Student: The target is a late competence development ComFB family protein from Cyanobacteriota.

Target sequence: MSFINKPVPHYLNAMEQLAIEEIEQQLEKLPKNIAQSINKHEAIAYTLNRLPPLYATTLEGYSWQQQRARETLKDLISKAASWGIKAAQRKRKACSYGSATTF

Starting antibody Fv, numbered sequentially along each chain: VH: QVQLQETGGGLVQPGASMKLSCKASGFTFTTYDFYWVRQRPGQGLEWVAWIPTDFDTSDYNDKVKGRATITRDTSSNTAYLQMSSLTSEDTAVYYCARENLTATYWGQGTTVTVSS VL: DIVLTQTPLTLPVSPGQRATISCRASQSLSGTSASFLQWYQQKPGQPPKLLVYWGSKLASGVPARFSGSGSGTDFTLTIHPVEPEDFATYFCQQLDSIPYTFGGGTKLEIK

Predicted complex (target, then binder):
Amino acid sequence: MSFINKPVPHYLNAMEQLAIEEIEQQLEKLPKNIAQSINKHEAIAYTLNRLPPLYATTLEGYSWQQQRARETLKDLISKAASWGIKAAQRKRKACSYGSATTF
Amino acid sequence: QVQLQETGGGLVQPGASMKLSCKASGFTFTTYDFYWVRQRPGQGLEWVAWIPTDFDTSDYNDKVKGRATITRDTSSNTAYLQMSSLTSEDTAVYYCARENLTATYWGQGTTVTVSS
Amino acid sequence: DIVLTQTPLTLPVSPGQRATISCRASQSLSGTSASFLQWYQQKPGQPPKLLVYWGSKLASGVPARFSGSGSGTDFTLTIHPVEPEDFATYFCQQLDSIPYTFGGGTKLEIK
């Protein structure tokens, strides 16, 4: 249980779970040594920045947004995840030491 | 409507440097990648450089690696291509492009002519 | 780098006929539900114009006589029927892996 004195946000982006699931599925299809070299959080960030946000404030709204996105945005999510994985892979190869302190 | 305008072309001497600009307008709230693609006279399209708008990384065609730098300025919505040690093989129309997963937008191109 | 090989280099065709242009990739371009391949038309003195994205989706404003098909490493652009304004050079481009390479082009010529 987190600190009880802070309000818990009551809005979630339904796209986050969809993007994470797709990235994980695509990483599973790569050779293990390649998949292990990819910064998953950078892949997720790249992917989410190119996908529409799907915020909801209720479980019903969240479920509706996820269901609609699975039906209508699957190709977009798949392409964005593919690019996110490639972008994270290229950043590591370039040795980008300009990376900020991570969260 | 997204539009791209390249500037900075013209006649340059061999061995000189150039800096091309690509200004995007028709603003959207999408994140995308900038590309430079060139086309030498009578030839096909050749990718030159790439830079995403949200990461500090870039990549280059091996033919220009070491003498090319792609940058961006997010405050002006502009991408740049700087190249040094120009030769006649760099004579081309240089296009800027933006890719956002569902579309690719191209500028009209700027012509660079490297001659003695 | 992914190599895209286009055939034929030159395709003579008469208006009204079917034109078929092939693009073969050095590795699969297929994702889960789409192919990461695009087709462009280019006329002299003009930038490339997007015709097909994701392997088979027509870009906005592109006539239905254009179609893209294929998966994996083998892709096809079909024009049927060919109209006089379709004589141009056609390029494929892969968007699976950076660098986003192009095919060498196919020039569609009047027979």
């Amino acid at each position: 249980m987190s600190f009880i004195n802070k309000p818990v946000p009551h809005y979630l982006n339904a796209m986050e779970q969809l993007a994470i699931e797709e990235i994980e599925q695509q990483l599973e299809k790569l050779p293990k040594n390649i998949a292990q070299s990819i910064n998953k959080h950078e892949a997720i960030a790249y992917t989410l920045n190119r996908l529409p946000p799907l915020y909801a404030t209720t479980l019903e709204g969240y479920s509706w947004q996820q269901q609609r996105a699975r039906e209508t945005l699957k190709d977009l999510i798949s392409k964005a995840a593919s690019w996110g994985i490639k972008a994270a892979q290229r950043k590591r190869k370039a040795c980008s030491y300009g990376s900020a302190t991570t969260f | 409507q997204v539009q791209l305008q390249e500037t900075g072309g013209g006649l340059v001497q061999p061995g000189a440097s150039m800096k091309l600009s690509c200004k995007a307008s028709g603003f959207t709230f999408t994140t995308y990648d900038f590309y430079w693609v060139r086309q030498r006279p009578g030839q096909g399209l050749e990718w030159v450089a790439w830079i995403p708008t949200d990461f500090d990384t870039s990549d280059y065609n091996d033919k220009v690696k070491g003498r090319a730098t792609i940058t961006r300025d997010t405050s002006s919505n502009t991408a740049y291509l700087q190249m040094s040690s120009l030769t006649s093989e760099d004579t081309a129309v240089y296009y800027c492009a933006r890719e956002n997963l569902t579309a690719t937008y191209w500028g009209q191109g700027t012509t660079v002519t490297v001659s003695s | 780098d992914i190599v895209l090989t286009q055939t034929p280099l030159t395709l003579p065709v008469s208006p009204g006929q079917r034109a078929t242009i092939s693009c073969r990739a050095s590795q699969s371009l297929s994702g889960t539900s789409a192919s990461f391949l695009q087709w462009y038309q280019q006329k002299p003195g003009q930038p490339p114009k997007l015709l097909v994205y994701w392997g088979s989706k027509l870009a906005s404003g592109v006539p239905a006589r254009f179609s893209g098909s294929g998966s994996g490493t083998d892709f096809t652009l079909t024009i049927h029927p060919v109209e006089p304004e379709d004589f141009a050079t056609y390029f494929c481009q892969q968007l699976d892996s950076i660098p986003y390479t192009f095919g060498g082009g196919t020039k569609l010529e009047i027979k």

All structures and binding outcomes here are computed, not measured.

What does VL F36Y do?

Tutor: This mutant is predicted to bind worse. VL Phe36 rests against the target's Lys79 and Ser82, where an added hydroxyl may not fit. The mutant has no reliable pose, so that is only an inference.

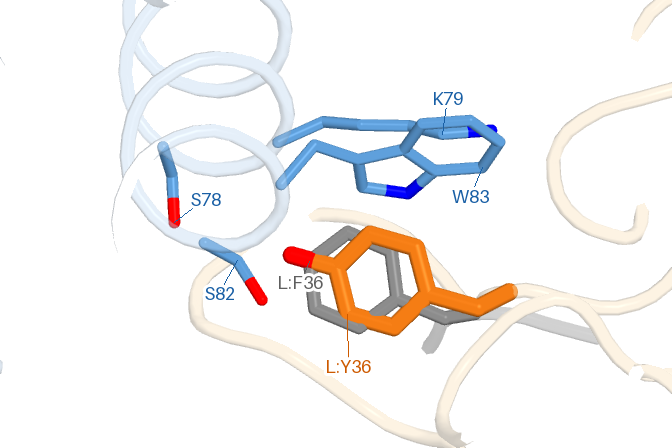
VL F36Y near Lys79 and Ser82, with the old side chain gray, the new one orange and target residues blue. Only one of the repeated predictions is pictured each time, with dashes for its possible hydrogen bonds; the discussion ignores those that don't recur across predictions.

Student: What about VH D54K with VL S97A?

Tutor: Predicted binding is much weaker, and the pose is uncertain. VH Asp54 hydrogen-bonds to target Asn49 and forms a salt bridge with Arg50, which lysine would probably repel. VL Ser97 only grazes target Lys86, though its share in the loss is unknown.

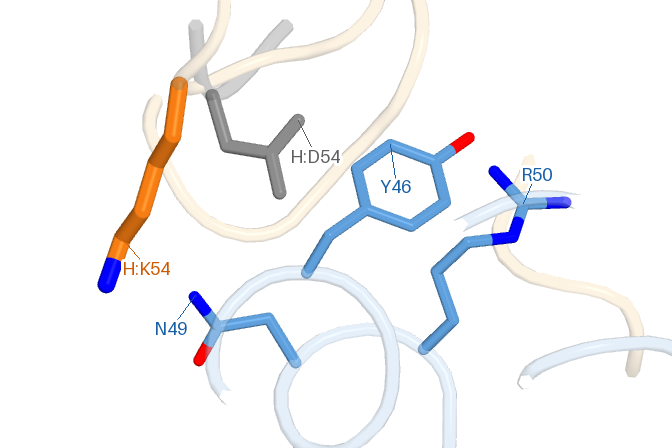
VH D54K beside target Tyr46, Asn49 and Arg50.

Student: And VH F55Y with VH L101F?

Tutor: That makes a poorer predicted binder, which cannot be placed with confidence. VH Phe55 lies against target Glu42 and Tyr46, while VH Leu101 nestles among Arg50, Leu76, Lys79, Ala80 and Trp83. Either larger side chain could crowd its site.

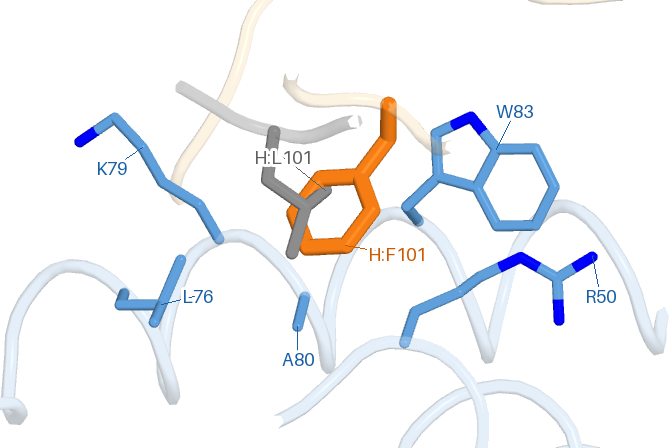
VH L101F among target Arg50, Leu76, Lys79, Ala80 and Trp83.

Student: How does VL Y100H fare?

Tutor: Predicted binding is about the same, so tyrosine stays. Histidine also leans on target Trp83, suggesting that either ring serves. Elsewhere, VH Pro52 gains contact with target Tyr46, and VH Leu101 loses its backbone hydrogen bond to Lys79.

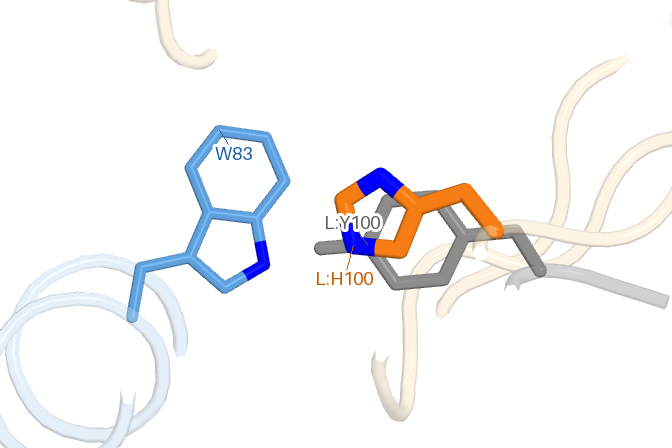
VL Y100H next to target Trp83.

Student: What happens with VH T31D and VH D33L?

Tutor: The pair is predicted to bind far worse, with no dependable pose. VH Thr31 hydrogen-bonds to the backbone of target Asn49. VH Asp33 hydrogen-bonds to target Tyr46 and pairs with the charge of Arg50. Leucine can do neither, a plausible cause, although both mutations may contribute.

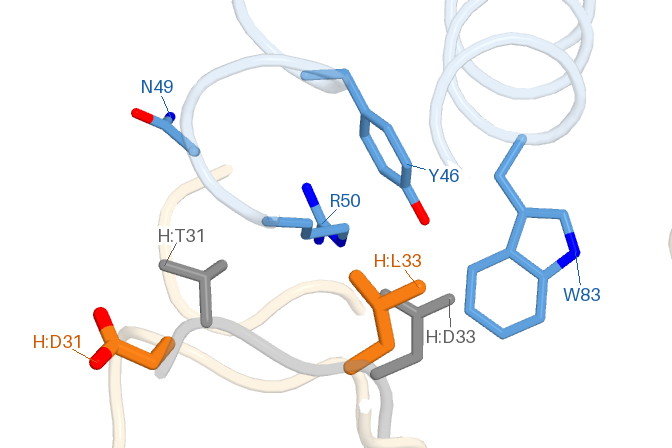
VH D33L and T31D overlaid on the earlier pose, near target Tyr46, Asn49 and Arg50.

Student: What about VH D59S?

Tutor: Predicted binding is weaker. VH Asp59 forms a salt bridge with target Arg90, which neutral serine cannot keep. The mutant's pose is unresolved, but the missing charge is a likely reason.

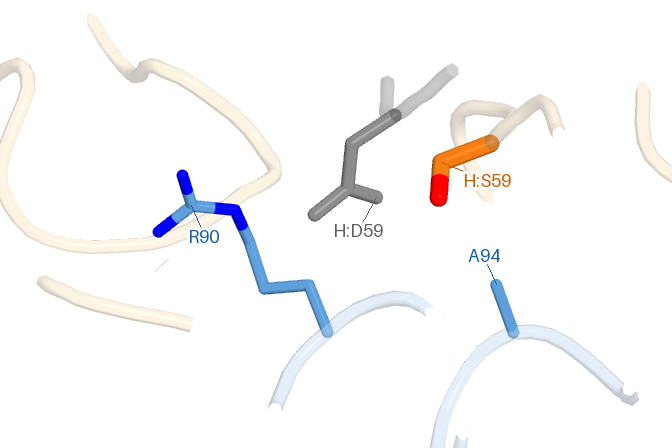
VH D59S with target Arg90 and Ala94.

Student: And VH D59Y?

Tutor: It is a much poorer predicted binder, again without a trustworthy pose. Tyrosine removes the same charge and adds a bulky ring, which may explain why it costs more than serine.

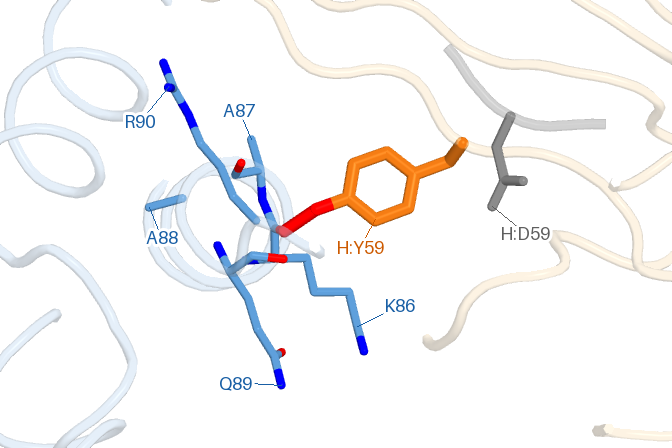
VH D59Y beside the target stretch from Lys86 to Arg90.

Student: What do VH T57S and VL A34R do together?

Tutor: This mutant is predicted to bind far better and becomes the working design. VH Thr57 only brushes target Arg90 and Lys91, whereas serine contacts Ala87 and hydrogen-bonds to its backbone. VL Ala34 simply touches target Asp75. Arginine forms a salt bridge with it, reaches Leu76 and hydrogen-bonds to the backbone of Thr72.

The pose also shifts: the backbones of VL Thr32, Ser33 and Arg34 hydrogen-bond to target Asp75, and VH Asp59 trades target Arg90 for Lys86. Neither mutation can take sole credit.

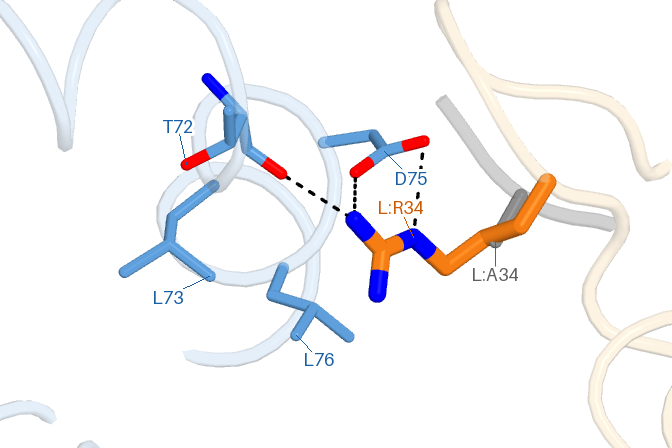
VL A34R near target Thr72, Asp75 and Leu76, with the old binder overlaid on the new pose.

Student: How about VH L101I with VL L95Y?

Tutor: Predicted binding is weaker than the working design's. VH Ile101 keeps target Leu76, Ala80 and Trp83 but loses Lys79. VL Tyr95 still touches Trp83, without the backbone hydrogen bond leucine makes. The salt bridge from VH Asp59 to target Lys86 also goes, so the altered shapes may unsettle the wider fit.

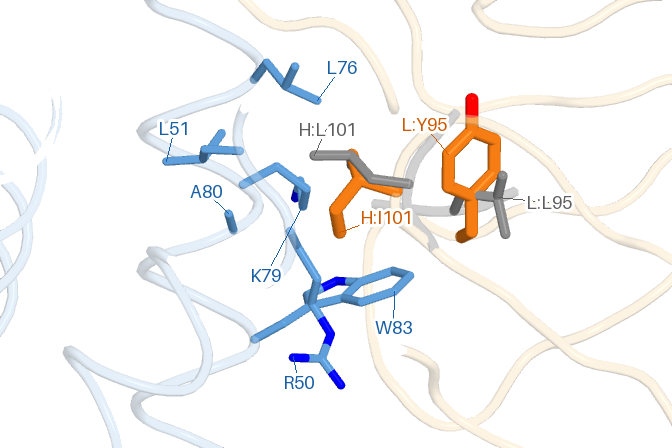
VH L101I and VL L95Y around target Leu76, Lys79, Ala80 and Trp83.

Student: What does VH E99P do?

Tutor: It is predicted to bind much worse, and no convincing pose emerges. VH Glu99 sits against target Trp83 at the base of CDR-H3. Proline restricts the backbone and could distort the loop carrying VH Leu101.

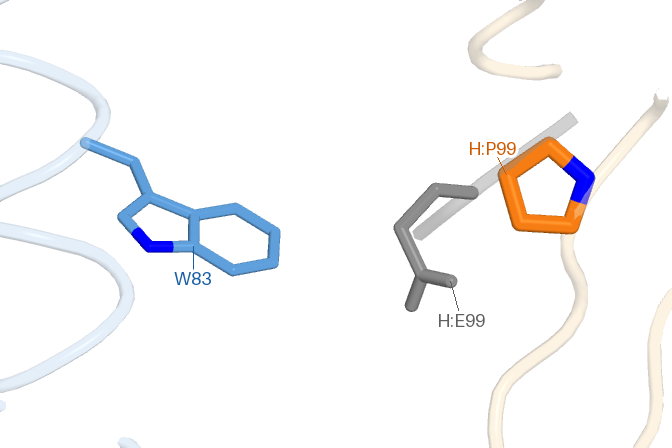
VH E99P overlaid on the earlier pose, next to target Trp83.

Student: And VH D59Y combined with VL T32R?

Tutor: The result is a far poorer predicted binder with an uncertain pose. Tyrosine cannot keep VH Asp59's salt bridge to target Lys86, echoing its earlier result. VL Thr32 bonds to target Asp75 through its backbone, and arginine's own effect there cannot be separated out.

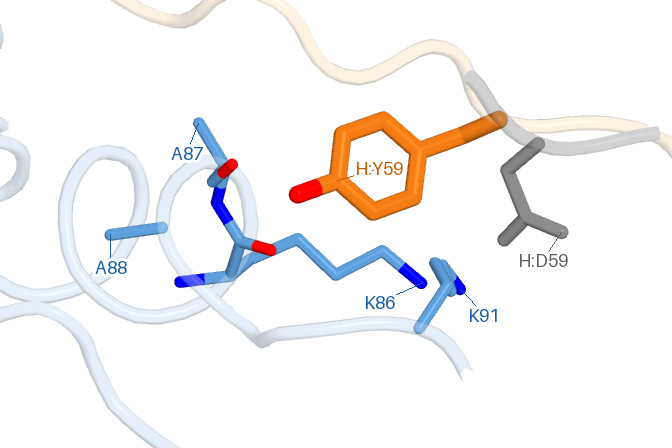
VH D59Y overlaid on the earlier pose, near target Lys86, Ala87 and Lys91.

Student: What about VL I98T?

Tutor: Predicted binding weakens. VL Ile98 lies against target Trp83 and Lys86, while the smaller, polar threonine hardly reaches Lys86 and leaves Trp83. This suggests the site favors nonpolar bulk. VL Ser30 gains a hydrogen bond to target Lys79, but VL Arg34 loses its salt bridge to Asp75.

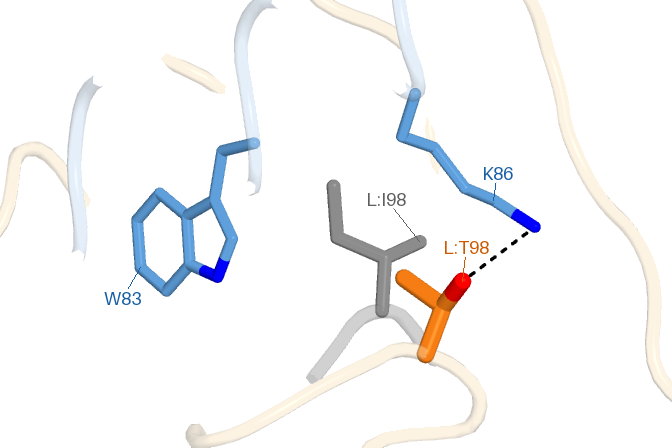
VL I98T beside target Trp83 and Lys86.

Student: How does VH F55L fare?

Tutor: It is a better predicted binder, and joins the working design. Leucine keeps phenylalanine's contacts with target Glu42 and Tyr46 and adds Ala87 and Ala88. A smaller, branched side chain apparently settles more closely between these helical stretches.

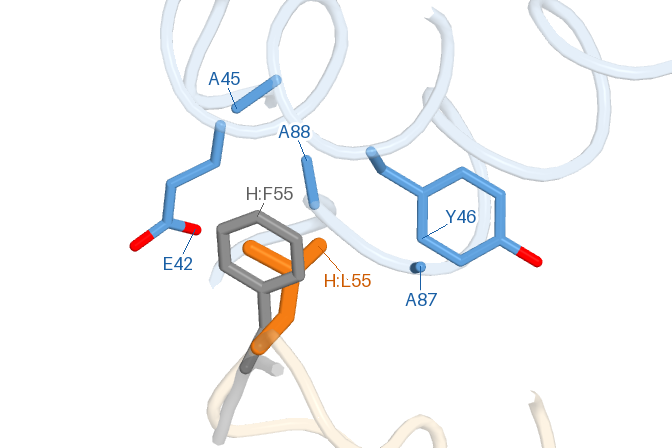
VH F55L among target Glu42, Tyr46, Ala87 and Ala88.

Student: And VH N100W?

Tutor: Predicted binding is far weaker. VH Asn100 scarcely meets target Arg50, and tryptophan does press against it, but VH Glu99 and VL Leu95 lose their packing with target Trp83. The large ring may displace its neighbors, though the contacts do not fully explain so large a drop.

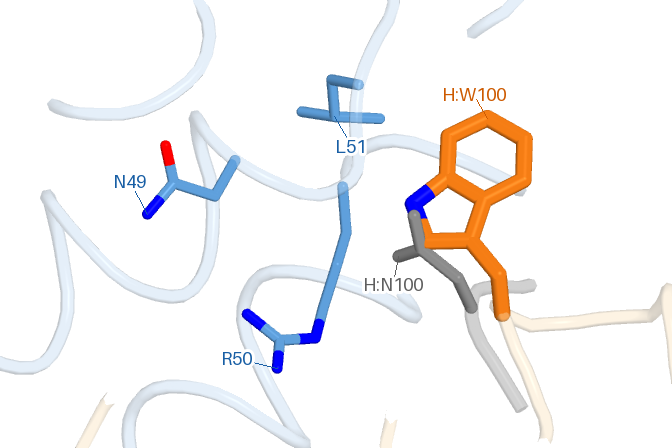
VH N100W near target Asn49, Arg50 and Leu51.

Student: What happens with VH L101S and VL I98V?

Tutor: This mutant is predicted to bind much worse. VH Ser101 keeps only target Trp83, giving up Lys79 and Ala80. VL Val98 leaves Trp83 and Lys86 and makes a backbone hydrogen bond to target Arg90. Both side chains shrink, so lost nonpolar contact at either site could be responsible.

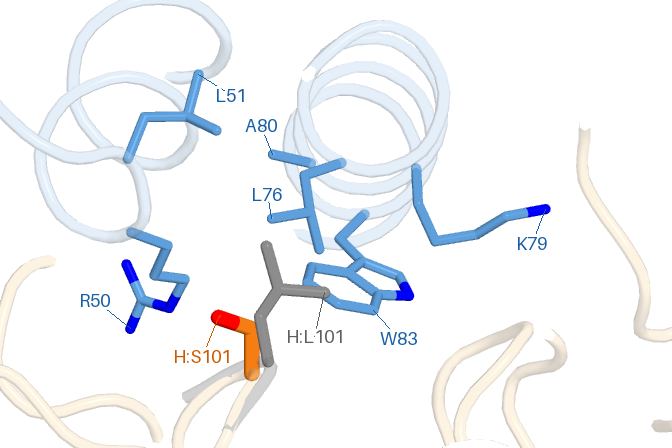
VH L101S with target Leu76, Lys79, Ala80 and Trp83.

Student: What does VL I98F do?

Tutor: Predicted binding is stronger, and the working design takes this mutation. Like isoleucine, phenylalanine touches target Trp83 and Lys86, probably covering them more broadly. VH Trp50 and Asp59 also close against Lys86. The gain comes even though VH Glu99 and Leu101 lose target Trp83, and VL Arg34 loses Leu76.

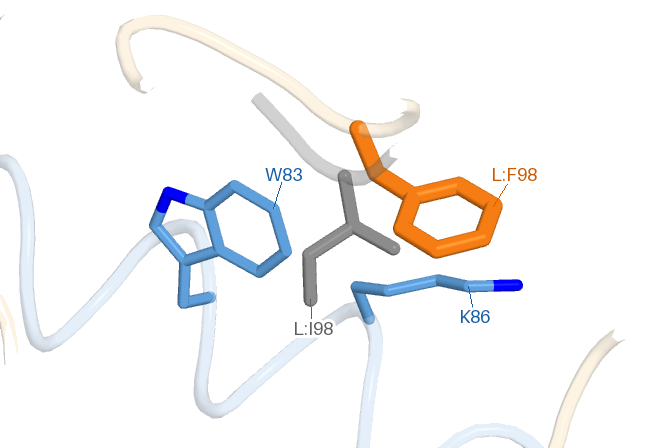
VL I98F against target Trp83 and Lys86.

Student: And VH L101R?

Tutor: It is a much poorer predicted binder, so leucine stays. Arginine hydrogen-bonds to target Tyr46 and touches Trp83, but abandons Leu76, Lys79 and Ala80. A long, positive side chain probably suits this nonpolar patch badly, especially with target Arg50 and Lys79 nearby.

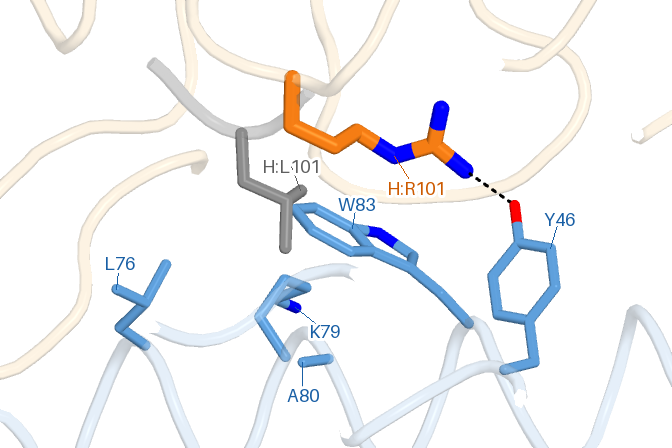
VH L101R among target Tyr46, Leu76, Lys79, Ala80 and Trp83.

Student: Which design is best overall?

Tutor: The one carrying VH F55L, VH T57S, VL A34R and VL I98F. It is predicted to bind far better than the start, with a confidently modelled interface.

Its sequence is: VH: QVQLQETGGGLVQPGASMKLSCKASGFTFTTYDFYWVRQRPGQGLEWVAWIPTDLDSSDYNDKVKGRATITRDTSSNTAYLQMSSLTSEDTAVYYCARENLTATYWGQGTTVTVSS VL: DIVLTQTPLTLPVSPGQRATISCRASQSLSGTSRSFLQWYQQKPGQPPKLLVYWGSKLASGVPARFSGSGSGTDFTLTIHPVEPEDFATYFCQQLDSFPYTFGGGTKLEIK

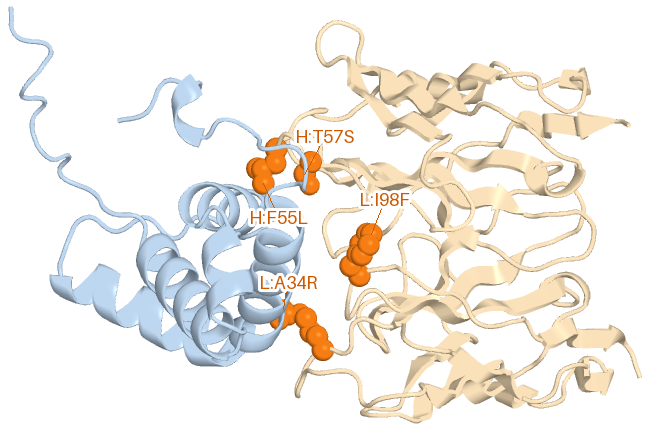
The final complex, with the target pale blue, the binder pale orange and side chains that differ from the start as orange spheres.

Student: What does this target want from a binder?

Tutor: The predictions favor aspartates facing its positive charges: VH Asp33 and Asp54 at target Arg50, and VH Asp59 at Lys86. Around target Thr72 and Asp75, they favor hydrogen bonds from CDR-L1, including VL Arg34, a residue that arrives together with the small VH Ser57 at target Ala87.

Nonpolar contacts need the appropriate size. VH Leu55 suits target Tyr46, Ala87 and Ala88, and VH Leu101 suits Leu76, Lys79 and Ala80. VL Phe36 lies along target Lys79, while Trp83 takes rings at VL 98 and 100.

The predictions argue against removing those aspartates, putting arginine at VH 101, shrinking VL 98, adding a hydroxyl at VL 36, or placing proline at VH 99 or tryptophan at VH 100.